The most distinctive feature of this site on endoribonuclease YbeY, a bacterial enzyme involved in ribosomal RNA processing, was an exposed tryptophan. It stood on a helix beside a leucine and a phenylalanine, forming a greasy patch next to strands that carried several charged side chains. The binder was an antibody Fv, with its heavy chain written HC and its light chain LC. Both the structures and the outcomes below came from a prediction model; no assay measured binding.

Target sequence (YbeY): MLELDLQLATEAPAPSEAQFREWCALALRQRTADSELTIRLVDEPEGRELNHTWRQKDYATNVLSFPADVPDELLDIPLLGDLVICVEVVEREAKEQGKELEAHWAHLVIHGCLHLLGYDHIDDDEAEEMETLEQTLLAELGHPDPYADDDAQKHSTVTIKDSE

Starting Fv, HC then LC: VH: EVQLVQSGRGLVRPGGSLRLSCAASGFTFSNYLMSWVRQGPGMGLEWVSTISASGGKTYYVDSVKGRFTISRDNSKDTLFLHMTSLRAEDTAVYYCAKHRGGGNSFDAMISWGQGTLVTVSS VL: DIVMTQSPSTLSASVGDRVTITCRASQSVSFLLAWYQQKPGKAPKLLMYKVFFWGTGVPSRFSGSGSGTEFTLTISSLQTDDFATYYCQKTNSAPLTFGPGTKVEIK

Co-folded model of the target and the binder:
């Protein structure tokens, strides 16, 4: 079971909670354990502050992932975490890339969830596996392949993970 | 609805023993870390102990090690704190708490019991 | 062991005031910091987790910031319901130490 908490820290228009729940449920459908996930929607000033604080980058990014904190000796259980999404960046990216806004939202939410599950874009083999899964899930929603125009349109997603 | 219902309230002499219980409902108890937190009269919150979802790993604040034992019965959705060799400074309201996040996450304590007063005095 | 401190220990404020409470850790706890609100005779309530996420039902006038060793809880416009004691807590590892608390009183 998924418990989703959608936190609206901005007044900018965003998809409905029902849409976020659908996208998260789709990305997490192979998961058997009960899960709690928070998605916080922020404006660009907050998004820039968070990205600066946690990645030392002076710009807002589309999605920040905050994985669950687990003692190393207990890591055999797959856990989620939480996401921060900057609404203005999502809107700007959709316009700049010529994508339908709802399709871009769905993609970024699914992408963030897959990062929380431990997928990564570090090397070409990992990127291909993750992107193929993203294409499959988006097709089930009726959305086009987000990578059709190729490698130059990859998303800027960051995971914040703290090793003690 | 998540509920943590505490029982056991006690007046105990120094050196005595007491067992606190916390009955859980509204969530899959065996999937979550559970903790005890206490608050002495006029004092702040003090973390006391945490137990893993399976019960296989336990953590304690130094001042209670060797005297307190945290345990859980996942078949009865119940958390326990067994206290021995009690001292006056153990006088406090004791809260049980459920951690957020599921699994064995140290994430914040999202749900709290109502508290149980334990008084240790001669 | 990581020592948690809070400042101020007591704060007097009026309805409508902007209130800021600081929590410091003696070593980095990264973003693994929670805030709790407690009213007299009641159990604590989770206010913020991982610095800036809201607990359940927490109004948007509450915000958190900081990282590493210094963290701030801000109430943008104090309401009567906000007169309480506030505790920070590190959640990076056991011991899950609380700060000593900040009491917010009516002026």
């Amino acid at each position: 079971m998924l418990e989703l908490d959608l936190q609206l820290a901005t007044e900018a228009p965003a998809p409905s909670e029902a849409q976020f729940r659908e996208w998260c449920a789709l990305a997490l459908r192979q998961r058997t354990a009960d899960s709690e996930l928070t998605i916080r929607l922020v404006d660009e000033p907050e998004g820039r502050e968070l990205n600066h604080t946690w990645r030392q980058k002076d710009y807002a990014t589309n999605v920040l992932s905050f994985p669950a904190d687990v003692p190393d000796e207990l890591l055999d259980i797959p856990l989620l975490g939480d996401l921060v999404i900057c609404v203005e960046v999502v809107e700007r990216e959709a316009k700049e890339q010529g994508k339908e806004l709802e399709a871009h939202w769905a993609h970024l939410v699914i992408h963030g969830c897959l990062h929380l599950l431990g997928y990564d874009h570090i090397d070409d083999d990992e990127a291909e596996e993750m992107e193929t899964l993203e294409q499959t899930l988006l097709a089930e929603l009726g959305h086009p392949d987000p990578y059709a125009d190729d490698d130059a349109q990859k998303h800027s997603t960051v995971t914040i993970k703290d090793s003690e | 609805e998540v509920q943590l219902v505490q029982s056991g309230r006690g007046l105990v002499r120094p050196g005595g023993s007491l067992r606190l219980s916390c009955a859980a409902s509204g969530f899959t108890f065996s999937n979550y870390l559970m903790s005890w937190v206490r608050q002495g009269p006029g004092m702040g919150l003090e973390w006391v102990s945490t137990i893993s979802a399976s019960g296989g790993k336990t953590y304690y604040v130094d001042s209670v090690k060797g005297r307190f034992t945290i345990s859980r019965d996942n078949s009865k959705d119940t958390l326990f704190l067994h206290m021995t060799s009690l001292r006056a400074e153990d006088t406090a309201v004791y809260y049980c708490a459920k951690h957020r996040g599921g699994g064995n996450s140290f994430d914040a304590m999202i749900s709290w019991g109502q508290g149980t007063l334990v008084t240790v005095s001669s | 062991d990581i020592v948690m401190t809070q400042s101020p220990s007591t704060l007097s404020a009026s309805v409508g005031d902007r209130v800021t409470i600081t929590c410091r850790a003696s070593q980095s706890v990264s973003f693994l910091l929670a805030w709790y609100q407690q009213k007299p005779g009641k159990a604590p309530k989770l206010l913020m987790y991982k610095v800036f996420f809201w607990g359940t039902g927490v109004p948007s006038r509450f915000s958190g910031s900081g990282s590493g060793t210094e963290f701030t809880l801000t109430i943008s416009s104090l309401q009567t319901d906000d007169f309480a004691t506030y505790y920070c807590q590190k959640t990076n590892s056991a011991p899950l130490t609380f700060g000593p608390g900040t009491k917010v009183e009516i002026k």

Residues were numbered sequentially along each chain, not by an antibody scheme. The tryptophan was target Trp54, with Leu50 and Phe66 as its greasy neighbors. Glu36, Thr38, Arg40 and Asp82 lined the strands, and loops around Asp69, Leu74 and Ile160 formed the rim. In the starting model, LC covered the greasy patch while the third heavy-chain loop (CDR-H3) reached the acidic residues. Each step tried one substitution on the parent, the best design so far.

## Step 1: HC T28S

HC Thr28, in CDR-H1, hydrogen-bonded to target Asp34 at the edge of the site. The substitution T28S removed a methyl group and kept the hydroxyl. Predicted affinity was about the same, and the parent stayed as it was. Ser28 still hydrogen-bonded to Asp34, and LC Phe31 additionally touched Lys161. The hydroxyl was probably the part that mattered here, and both residues have one.

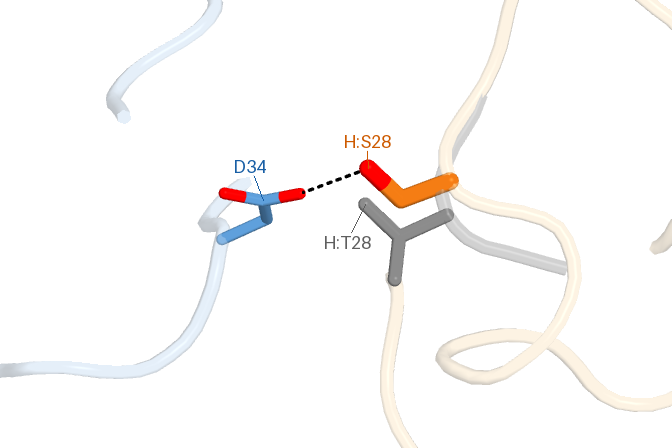
HC T28S beside target Asp34, with the old side chain in gray, the new one in orange and the target in blue. Throughout, dashed lines are the polar contacts of just the one model drawn; the text goes by what most predictions agree on, which may be fewer bonds.

## Step 2: LC Y49K

LC Tyr49, a framework residue, hydrogen-bonded to target Thr38. Y49K replaced its aromatic ring with a flexible, positively charged chain. Predicted binding was weaker, so the parent was kept. Lys49 still hydrogen-bonded to Thr38, and HC Arg100 gained contacts with Glu36, including a hydrogen bond to its backbone. Since the original hydrogen bond survived, the loss of the aromatic ring was a more likely cause.

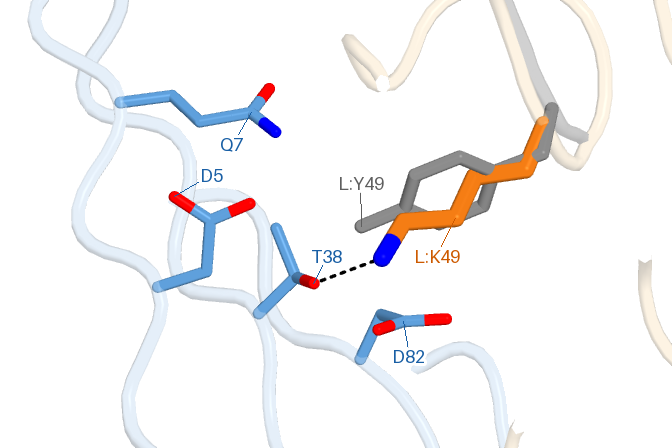
LC Y49K near target Asp5, Gln7, Thr38 and Asp82.

## Step 3: LC F31Y

LC Phe31, in CDR-L1, lay against target Trp54, Phe66 and Ile160. F31Y kept the ring and added a hydroxyl. The modelled interface improved, and this design became the new parent. Tyr31 held all three contacts, added Lys161, and hydrogen-bonded to the backbones of Pro67 and Ile160. The likely gain was a polar group that found partners without any loss of aromatic packing.

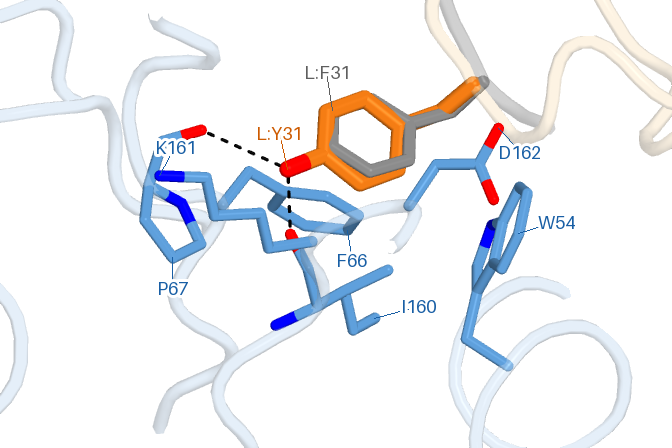
LC F31Y among target Trp54, Phe66, Pro67, Ile160, Lys161 and Asp162.

## Step 4: HC K57N

HC Lys57, in CDR-H2, rested on target Leu74. K57N gave a shorter, uncharged side chain. The predicted effect was neutral, and the parent did not change. Asn57 still rested on Leu74, which suggests that this peripheral contact depended little on the lysine's length or charge.

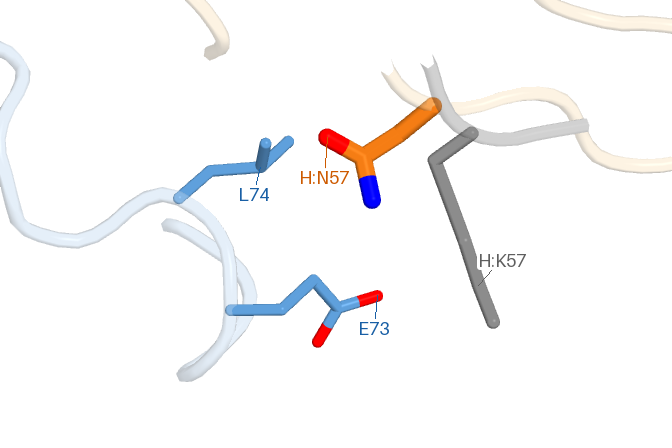
HC K57N at the rim, near target Glu73 and Leu74.

## Step 5: LC K50R

LC Lys50, in CDR-L2, formed a salt bridge with target Asp82, and its side chain hydrogen-bonded to the backbone of Phe66. K50R kept the positive charge on a bulkier head group. This was predicted to weaken binding, and the parent was retained. Arg50 made both of the same contacts, but LC Tyr31 lost its hydrogen bond to the Ile160 backbone and LC Phe52 lost contact with Val84. The bulkier arginine may have disturbed these neighbors, though its own contacts do not explain the result.

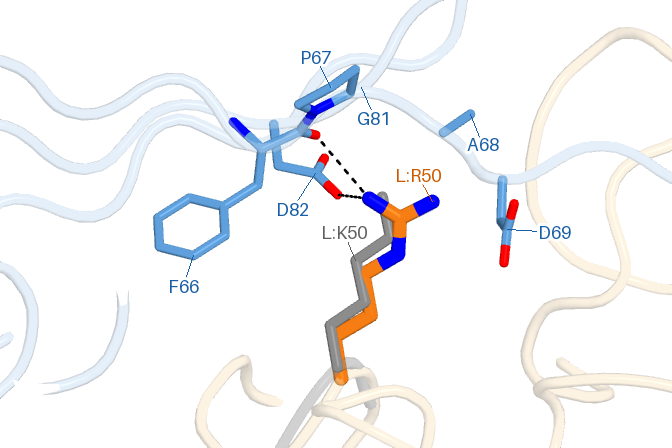
LC K50R near target Phe66, Pro67, Ala68, Asp69, Gly81 and Asp82.

## Step 6: LC W54Q

LC Trp54, in CDR-L2, spread over target Gln7, Leu8 and Ala9, while its backbone hydrogen-bonded to Gln7. W54Q exchanged the large aromatic side chain for a small polar one. The modelled interface deteriorated, and the parent was unchanged. The backbone hydrogen bond remained, as it could with any side chain, but the packing disappeared. Lost aromatic surface was the probable reason.

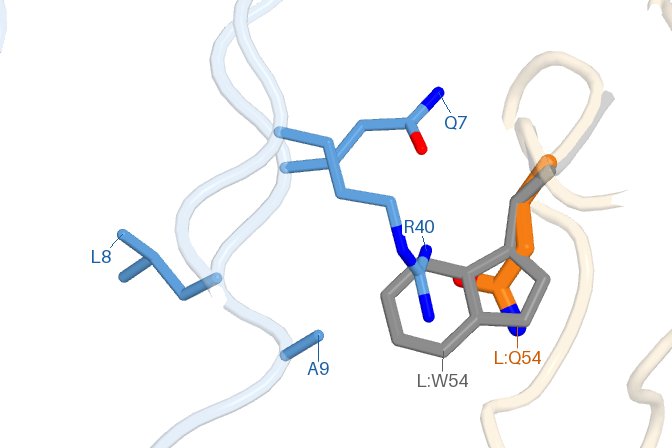
LC W54Q over target Gln7, Leu8, Ala9 and Arg40.

## Step 7: LC W54Y

The same LC Trp54, with the same contacts to Gln7, Leu8 and Ala9, was next replaced by a smaller aromatic residue, W54Y. The predicted effect was strongly negative, and the parent stayed in place. Tyr54 kept the backbone hydrogen bond to Gln7 but leaned on Arg40 instead of the three residues Trp54 had covered. Tyrosine's smaller ring system probably could not replace that coverage, although the contacts do not show why it ranked so low.

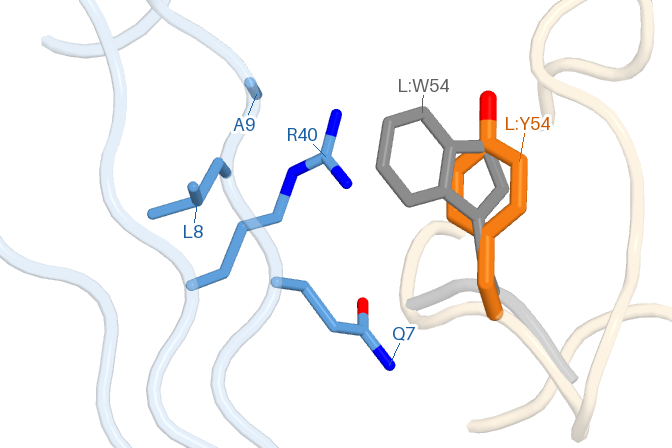
LC W54Y over target Gln7, Leu8, Ala9 and Arg40.

## Step 8: LC Y31W

LC Tyr31, carried in the parent since F31Y, touched target Trp54, Phe66, Ile160 and Lys161 and hydrogen-bonded to the backbones of Pro67 and Ile160. Y31W tested a larger aromatic residue. Predicted affinity was lower, so the parent kept its tyrosine. Trp31 preserved all the packing but neither hydrogen bond, and LC Ser30 lost its contact with Asp162. The missing hydroxyl was a plausible cause, since extra ring surface did not compensate.

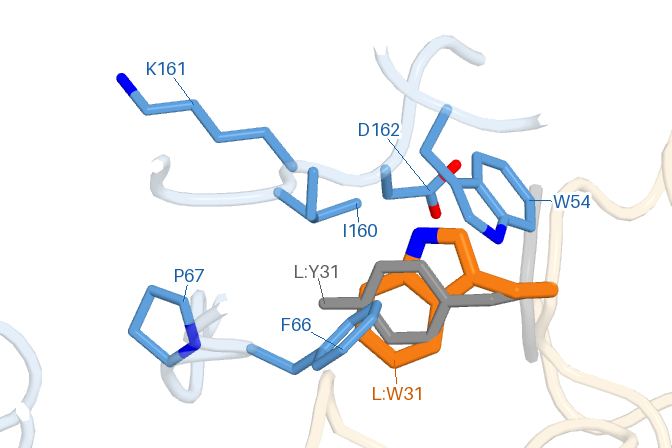
LC Y31W among target Trp54, Phe66, Pro67, Ile160, Lys161 and Asp162.

## Step 9: HC R100H

HC Arg100, in CDR-H3, hydrogen-bonded to target Thr38 and formed a salt bridge with Asp82. R100H put a shorter, more weakly basic side chain there. Predicted binding was weaker, and the parent stood. His100 only grazed Thr38 and Asp82, and the whole binding pose shifted. HC Tyr59 lost its hydrogen bond to Glu73, HC Phe106 its packing on Pro71, and LC Ser30 its contact with Asp162. Losing a long, firmly charged side chain beside an aspartate probably contributed.

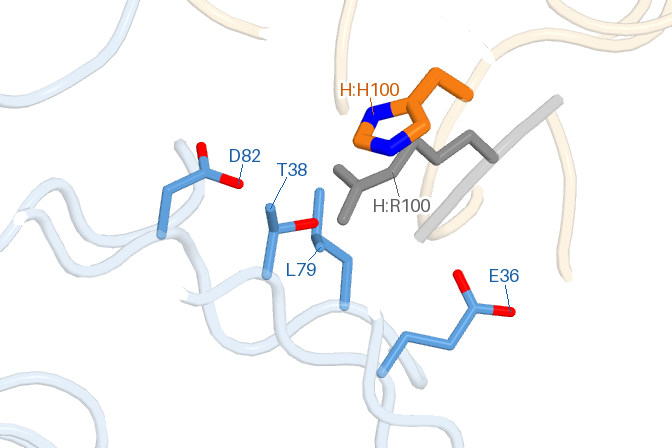
HC R100H near target Glu36, Thr38, Leu79 and Asp82.

## Step 10: LC Y49L

LC Tyr49, still hydrogen-bonded to target Thr38 in the parent, was replaced by a purely aliphatic residue, Y49L. Binding was predicted to weaken greatly, leaving the parent as before. Leu49 made no lasting contact with the target. Hydrogen bonds from HC Tyr59 to Glu73 and from the LC Phe52 backbone to Arg40 also vanished, as did LC Trp54's contact with Ala9. Leucine has neither a ring nor a polar group, which probably made it a poorer substitute than lysine.

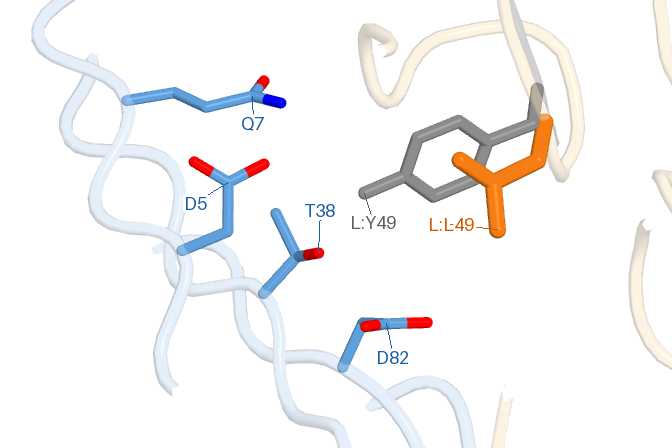
LC Y49L near target Asp5, Gln7, Thr38 and Asp82.

## Step 11: LC F53Y

LC Phe53, in CDR-L2, sat against target Gln7, Thr38, Arg40, Phe66, Asp82 and Val84. F53Y added one hydroxyl to its ring. The modelled interface deteriorated sharply, and the parent held. Tyr53 gained a hydrogen bond to the Leu83 backbone but lost Phe66 and Val84. Farther away, HC Tyr59, HC Phe106 and LC Leu32 lost contacts with Glu73, Pro71 and Asp69. The added polar group probably suited this partly greasy pocket poorly.

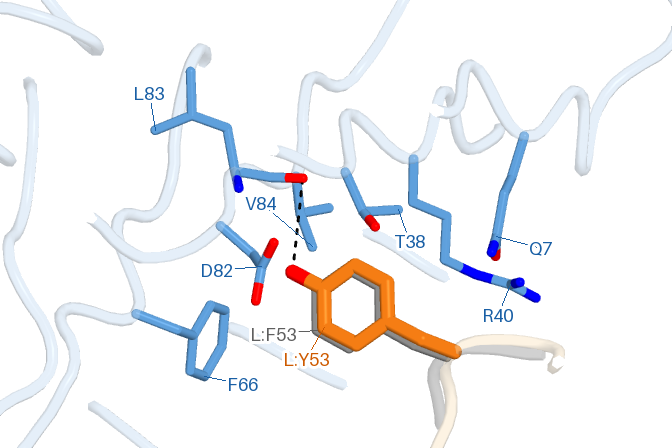
LC F53Y among target Gln7, Thr38, Arg40, Phe66, Asp82, Leu83 and Val84.

## Step 12: HC R100N

HC Arg100, with its hydrogen bond to target Thr38 and salt bridge to Asp82, was next exchanged for a short neutral residue, R100N. The predicted effect was strongly negative, and the parent remained. Asn100 made only marginal contact with Glu36, and the pose shifted again. HC Asn31 reached Ile77, but HC Tyr59, Asn104 and Phe106 lost Glu73, Leu74 and Pro71. The absence of both reach and positive charge was the likely problem.

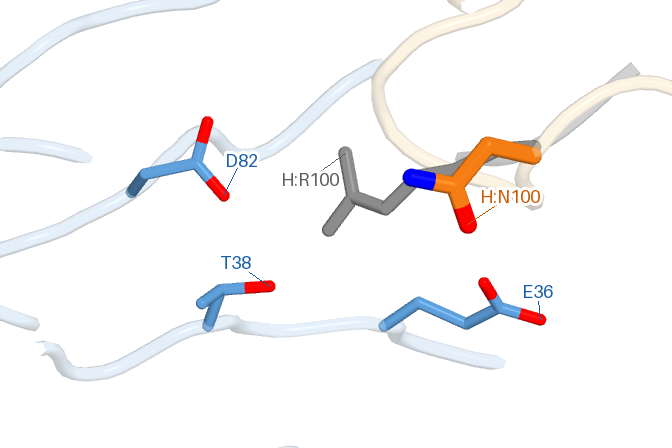
HC R100N near target Glu36, Thr38 and Asp82.

## Step 13: LC L32F

LC Leu32, in CDR-L1, touched target Asp69 on a loop. L32F introduced a larger, aromatic side chain. This was predicted to strengthen binding, and the design became the parent. Phe32 reached Ala68 and Asp162 as well as Asp69, and LC Phe52 gained packing on Arg40. The broader ring probably covered more of the loop surface.

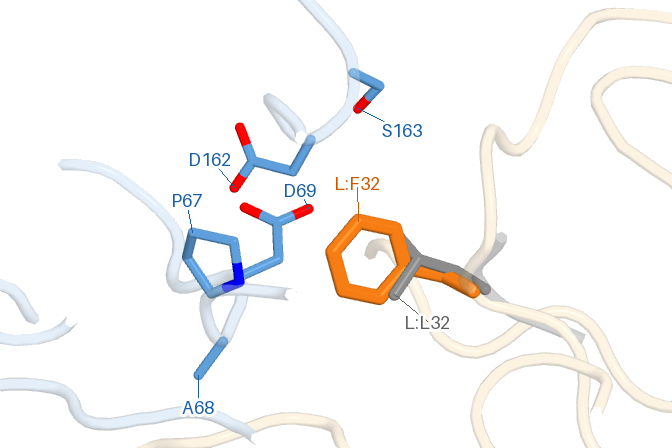
LC L32F near target Pro67, Ala68, Asp69, Asp162 and Ser163.

## Step 14: LC F52R

LC Phe52, in CDR-L2, packed against target Arg40, Leu50, Phe66 and Val84, while its backbone hydrogen-bonded to Arg40. F52R replaced the ring with a long positive chain. Predicted affinity was lower, and the parent was retained. Arg52 formed salt bridges with Glu46 and Glu49 and kept both the backbone hydrogen bond and Leu50, but lost its other packing. The new charge pairs apparently did not repay the lost hydrophobic contact.

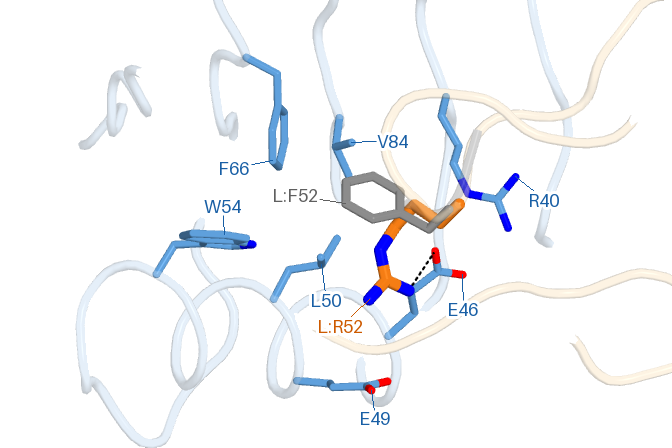
LC F52R among target Arg40, Glu46, Glu49, Leu50, Trp54, Phe66 and Val84.

## Final design

The overall best was the parent from step 13, which carried LC F31Y and L32F. Its predicted binding was much stronger than that of the starting Fv.

Final Fv, HC then LC: VH: EVQLVQSGRGLVRPGGSLRLSCAASGFTFSNYLMSWVRQGPGMGLEWVSTISASGGKTYYVDSVKGRFTISRDNSKDTLFLHMTSLRAEDTAVYYCAKHRGGGNSFDAMISWGQGTLVTVSS VL: DIVMTQSPSTLSASVGDRVTITCRASQSVSYFLAWYQQKPGKAPKLLMYKVFFWGTGVPSRFSGSGSGTEFTLTISSLQTDDFATYYCQKTNSAPLTFGPGTKVEIK

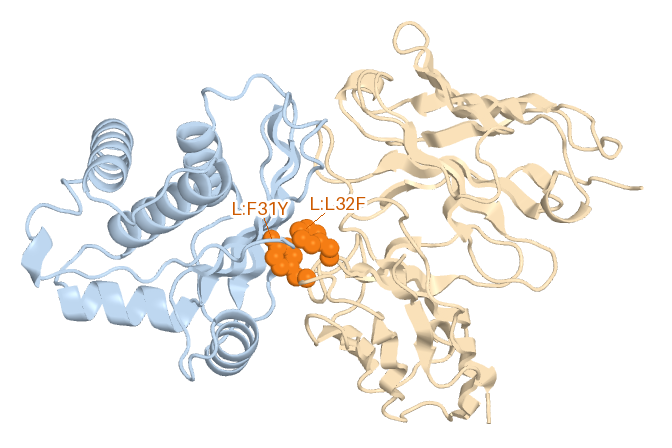
The whole final complex, with YbeY in pale blue, the Fv in pale orange and the side chains that differ from the start as orange spheres.

## What this target wants from a binder

The predictions favored an aromatic LC surface over the greasy patch and its rim. At LC 31, tyrosine ranked above both phenylalanine and tryptophan, so the site appeared to want a ring plus a hydroxyl. At LC 32, phenylalanine was favored over leucine. LC 52 and 53 were best left as phenylalanine, and LC 54 as tryptophan; there, neither a polar residue nor a smaller ring sufficed.

Around the strands, the predictions favored tyrosine at LC 49, lysine at LC 50 and arginine at HC 100, opposite Asp82. Even the conservative change to arginine at LC 50 was disfavored, for reasons the contacts left unclear. HC 28 and 57 tolerated the single changes tried. HC Lys98, paired with Glu36, was never varied, so its importance remained untested.

The changes to avoid were loss of the long positive side chain at HC 100, loss of the ring at LC 49, and polar or charged groups added to the LC 52–53 packing surface, even when they brought new polar contacts.